Biochemist: This site on the acyl carrier protein from Fundidesulfovibrio mixes exposed hydrophobic side chains with acidic ones. How does a nanobody cover the greasy parts without paying too much to strip water from the charges?

The target is MSQKNMDDLTAFIGQTLRSGTLGPDAGMGRTRGWDSLAHVNLILALETWAGVPVPPELMGELTTVEALASWLRAQGVLAQ

The starting nanobody is QVQLVETGGGLVQPGGSLKLSCAASGSIFIIIFMGWYRQAPGKQRELVATMLGDIPDISEDSVKGRFTISRDNAKNTVYLQMNSLKPEDTAVYYCNALIYSGGYGMYWGQGTQVTVSS

Structural biologist: Everything I say about structures and binding is computed, not measured. Numbering runs sequentially along each chain, with no antibody scheme.

Biochemist: Binder F33, in CDR1, lies against target S36, L37 and V40. Is F33Y a gain-of-affinity replacement?

Structural biologist: No, predicted affinity is about unchanged. Tyrosine meets the same residues, so its hydroxyl seems to add little. F33 stays.

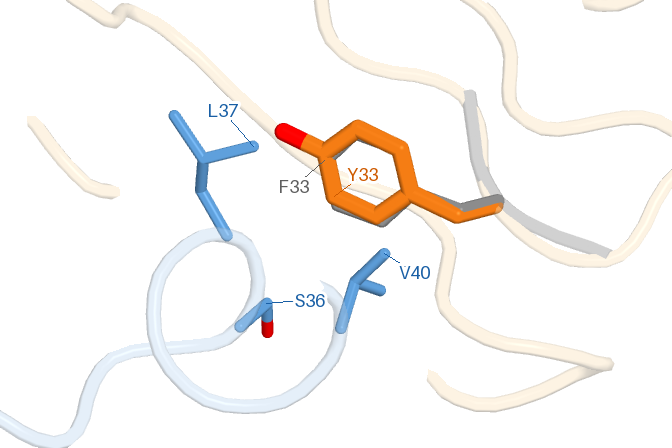
F33Y beside target S36, L37 and V40, with the old side chain gray, the new one orange and target residues blue. Only one of the repeated predictions is pictured each time, with dashes for its possible hydrogen bonds; the text goes by what most predictions agree on, which may be fewer bonds.

Biochemist: D57 in CDR2 grazes target S36. Y104 in CDR3 contacts target L44, P56 and M59 and hydrogen-bonds to the V54 backbone. Is the D57H/Y104M mutant predicted to bind more strongly?

Structural biologist: No, it appears to bind far more weakly. No reliable bound arrangement emerges, and the replacements' effects cannot be separated.

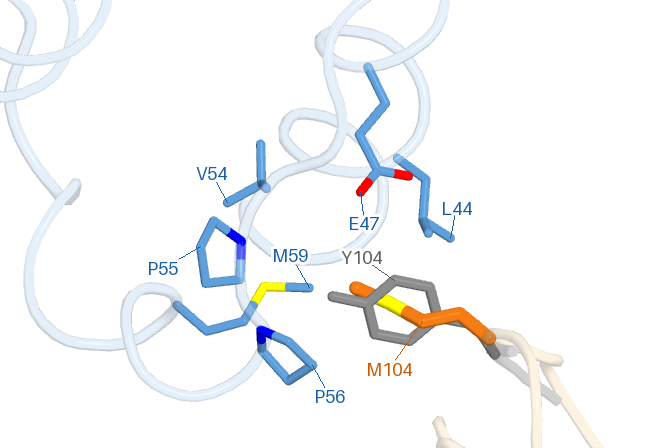
Y104M with target L44, E47, V54, P55, P56 and M59.

Biochemist: Suppose that tyrosine alone were changed, as Y104R. What would happen to binding?

Structural biologist: Probably little change. Arginine keeps target L44 and forms a salt bridge with target E47, while binder Y37 picks up target L37. These gains may offset the lost tyrosine contacts. Y104 stays.

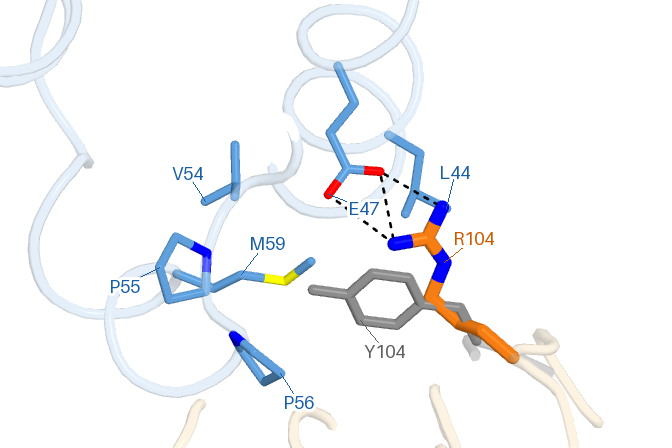
Y104R with target L44, E47, V54, P55, P56 and M59.

Biochemist: Y100 in CDR3 rests on target P56. Does Y100N gain affinity?

Structural biologist: No, it reduces predicted affinity. The binder's placement becomes uncertain, perhaps because small, polar asparagine covers proline poorly.

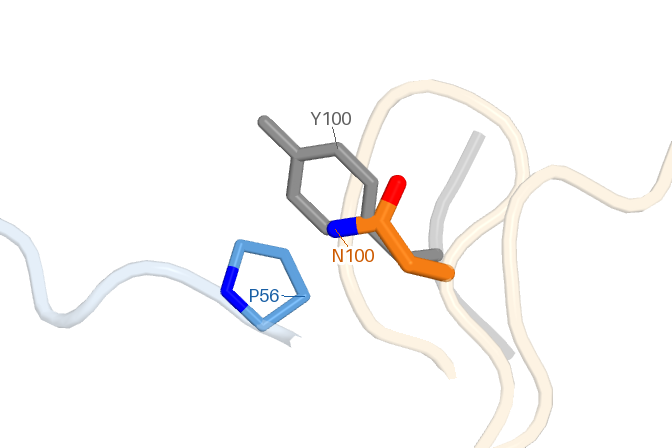
Y100N with target P56.

Biochemist: D57 skims target S36, and L98 in CDR3 touches target V40. Is D57N/L98M predicted to bind more strongly?

Structural biologist: No, it appears comparable, and neither is kept. N57 has no stable partner, and M98 retains V40. Binder L52 and I55 reach target H39 and M28, respectively, but Y104 loses its backbone hydrogen bond, possibly an even trade.

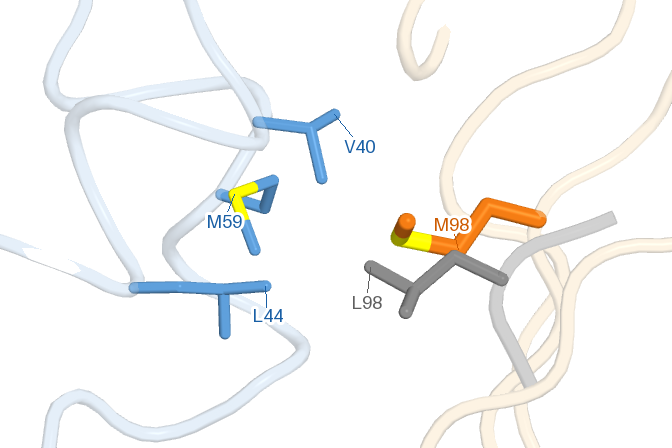
L98M with target V40, L44 and M59.

Biochemist: Suppose Y104A removed the ring lying on target L44, P56 and M59. What would happen?

Structural biologist: Binding would probably weaken. The complex cannot be modelled with confidence; presumably a methyl group leaves that hydrophobic patch uncovered.

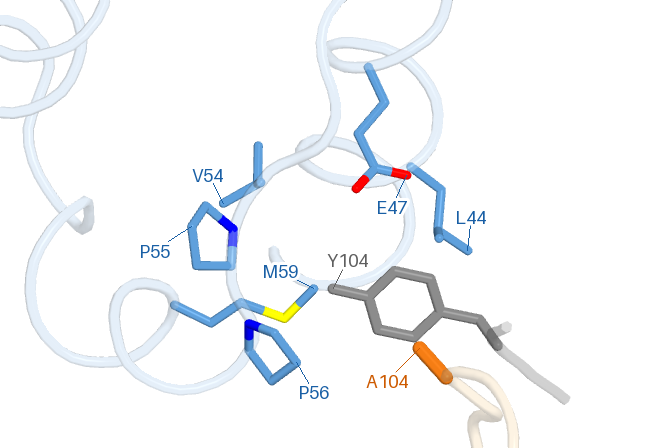
Y104A with target L44, E47, V54, P55, P56 and M59.

Biochemist: D57E lengthens the side chain that just brushes target S36. Is it a gain-of-affinity replacement?

Structural biologist: Yes, predicted affinity improves, and this becomes the working design. Binder E57 sits against S36 and hydrogen-bonds to its side chain and backbone, while L98 gains target L44. The extra reach apparently outweighs the nearby negative charge of target D35.

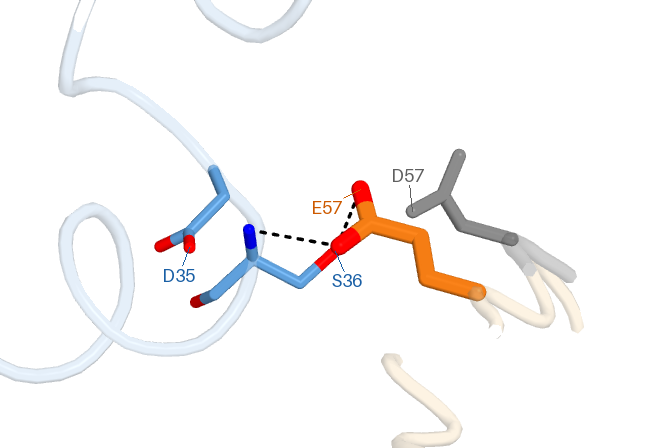
D57E with target D35 and S36.

Biochemist: D54 in CDR2 has no lasting target contact. Is the D54E mutant predicted to bind more strongly?

Structural biologist: No, it appears comparable to the working design. Glutamate finds no partner either, so D54 stays.

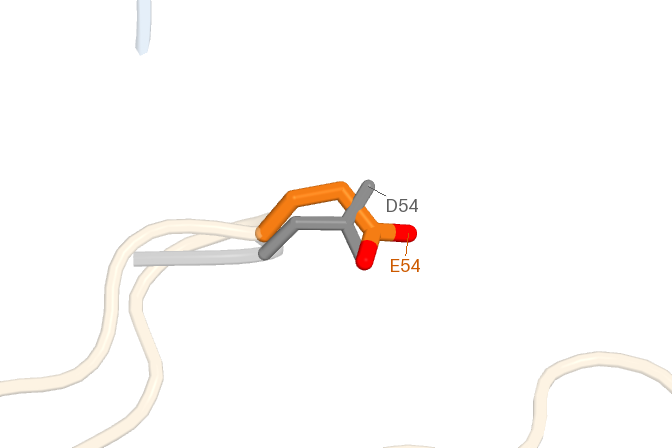
D54E, with no target residue near enough to draw.

Biochemist: Binder L98 now leans on target L44. Suppose L98I were introduced?

Structural biologist: Binding would probably weaken. Isoleucine touches target V40 instead, suggesting that branching nearer the backbone fits less well here.

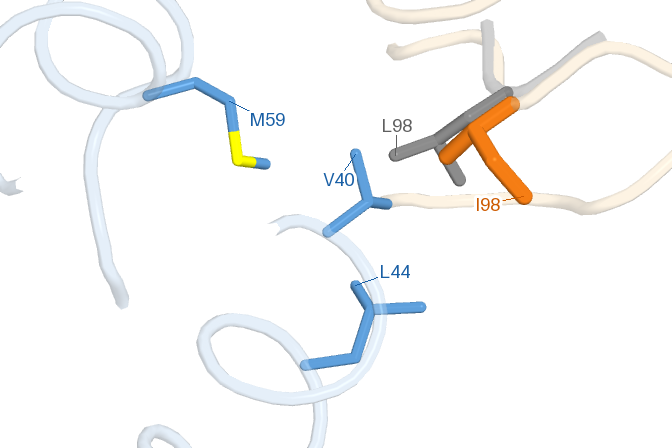
L98I with target V40, L44 and M59.

Biochemist: Binder E57 hydrogen-bonds to target S36, close to target D35. Does E57H gain affinity?

Structural biologist: No, predicted affinity falls sharply. Histidine hardly reaches either residue. Binder T50 gains a hydrogen bond to S36 and L52 meets target H39, but binder L47, L98 and Y104 lose target L37, L44 and E47, respectively. Glutamate may help seat the whole interface.

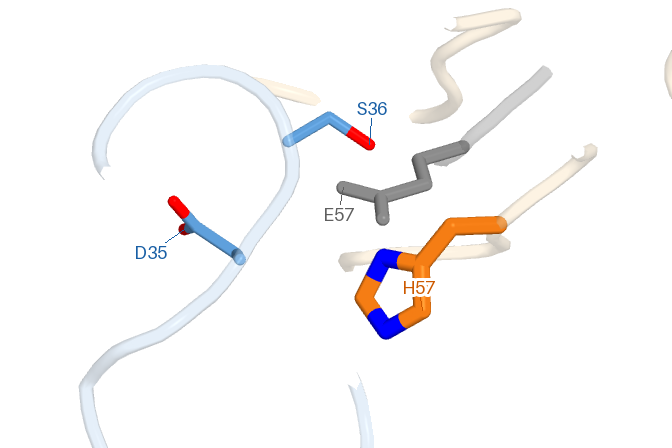
Binder E57H with target D35 and S36.

Biochemist: Neither I30 nor M34 in CDR1 consistently touches the target. Is I30R/M34S predicted to bind more strongly?

Structural biologist: Yes, it appears to, and both join the working design. R30 forms a salt bridge with the target's own E57, while S34 makes no stable contact. The charge pair is a plausible cause, though this mutant does not isolate it.

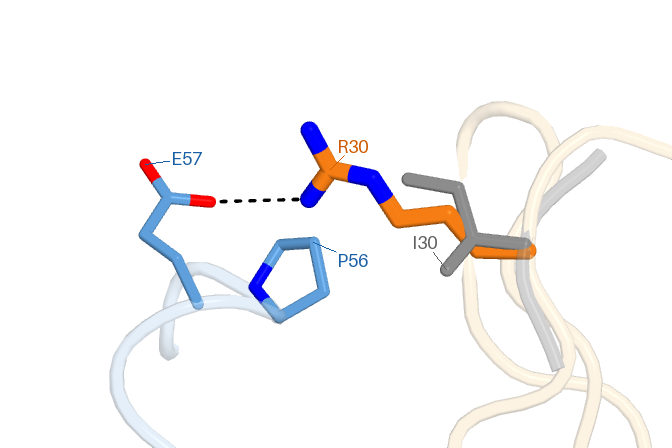
I30R with target P56 and E57.

Biochemist: M106 in CDR3 lightly touches target V40. What would M106L do to binding?

Structural biologist: It would probably weaken it. Leucine loses that touch, although so marginal a contact hardly explains the result.

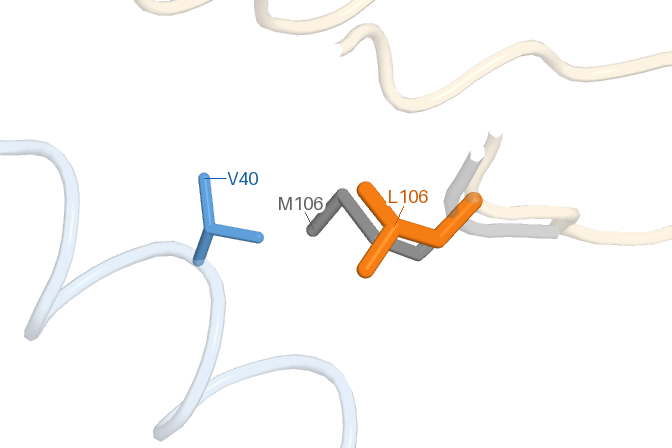
M106L with target V40.

Biochemist: I99 in CDR3 has no regular target partner. Is I99V a gain-of-affinity replacement?

Structural biologist: No, computed affinity is essentially unchanged. Valine has no partner either, and I99 stays.

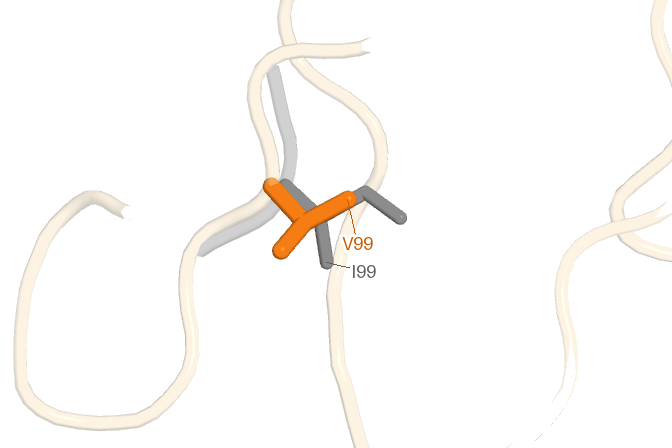
I99V, with no target residue near enough to draw.

Biochemist: I28 in CDR1 and G105 in CDR3 also lack stable target contacts. Is I28S/G105R predicted to bind more strongly?

Structural biologist: Yes, it appears stronger, and both enter the working design. Neither new residue engages the target consistently, so the contacts leave this gain unexplained.

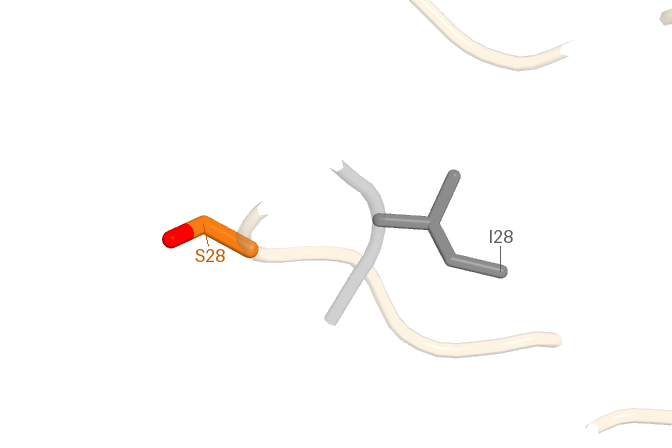
I28S, with no target residue near enough to draw.

Biochemist: Binder Y100 covers target P56, while Y104 now spans target L44, E47, P56 and M59 and bonds to the V54 backbone. Suppose Y100I and Y104M were introduced together?

Structural biologist: Binding would probably weaken greatly. I100 keeps P56, and M104 keeps L44, P56 and M59, but the E47 contact and hydrogen bond go, and binder L98 loses L44. Aliphatic chains may fit less snugly than rings, though neither replacement can be blamed alone.

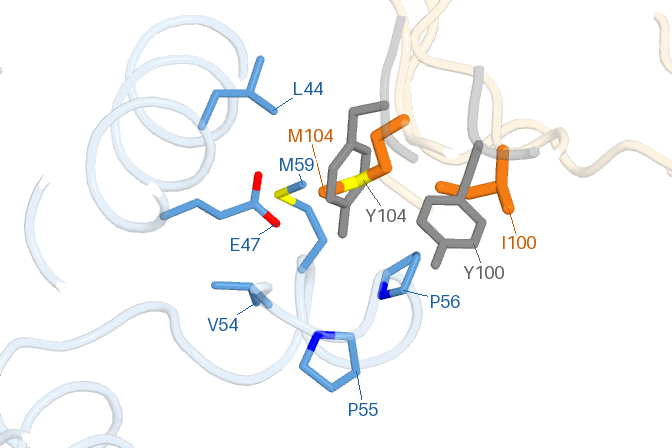
Y104M and Y100I with target L44, E47, V54, P55, P56 and M59.

Biochemist: Binder R30 lies on target P56 and pairs with target E57, and Y104 has those same contacts I just described. Does R30S/Y104F gain affinity?

Structural biologist: No, predicted affinity is about the same, so neither is kept. S30 loses both contacts; F104 loses the hydrogen bond but keeps all the packing. The ring seems to matter more than its hydroxyl, and the salt bridge may be dispensable.

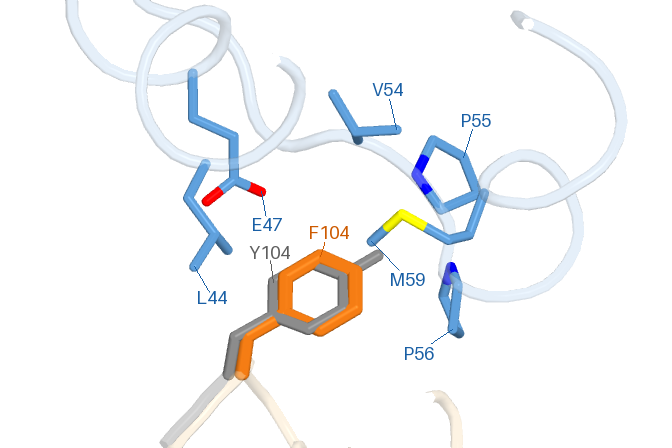
Y104F with target L44, E47, V54, P55, P56 and M59.

Biochemist: Binder F33 still covers target S36, L37 and V40, and Y104 the patch around target L44. Is F33Y/Y104L predicted to bind more strongly?

Structural biologist: No, it appears much weaker. Y33 keeps its contacts and binder L52 gains target M59, but L104 only grazes L44, P56 and M59. Since F33Y alone is neutral in the starting design, leucine's short reach is the likelier cause.

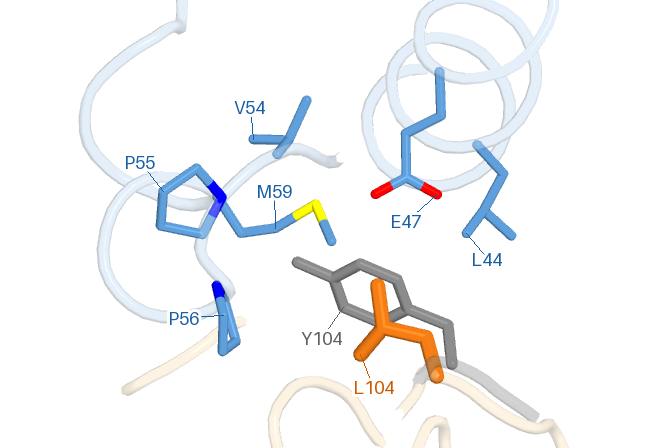
Y104L with target L44, E47, V54, P55, P56 and M59.

Biochemist: Which design comes out best overall?

Structural biologist: The one carrying I28S, I30R, M34S, D57E and G105R. It is predicted to bind far better than the start, with a confidently modelled interface.

Its sequence is QVQLVETGGGLVQPGGSLKLSCAASGSSFRIIFSGWYRQAPGKQRELVATMLGDIPEISEDSVKGRFTISRDNAKNTVYLQMNSLKPEDTAVYYCNALIYSGGYRMYWGQGTQVTVSS

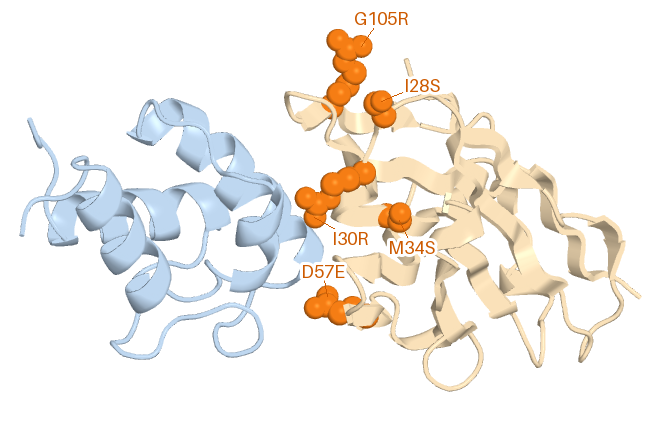
The final complex, with the target pale blue, the binder pale orange and side chains that differ from the start as orange spheres.

Biochemist: So what does this target want from a binder?

Structural biologist: The predictions favor broad hydrophobic cover with a well-placed polar anchor. Glutamate at binder position 57 supplies the anchor at target S36. Position 104 suits an aromatic ring across target L44, P56 and M59, though arginine paired with target E47 is tolerated. Position 100 favors tyrosine on target P56, 98 favors leucine on target L44, and 33 takes phenylalanine or tyrosine over target L37 and V40. Binder I32, L47 and L52 add packing, but no mutant tests them.

The predictions also favor R30 with S34 and S28 with R105, each only established as a pair. They argue against histidine at 57, isoleucine at 98, asparagine at 100, leucine at 106 and alanine at 104, and probably against methionine or leucine at 104, which appear only in double mutants.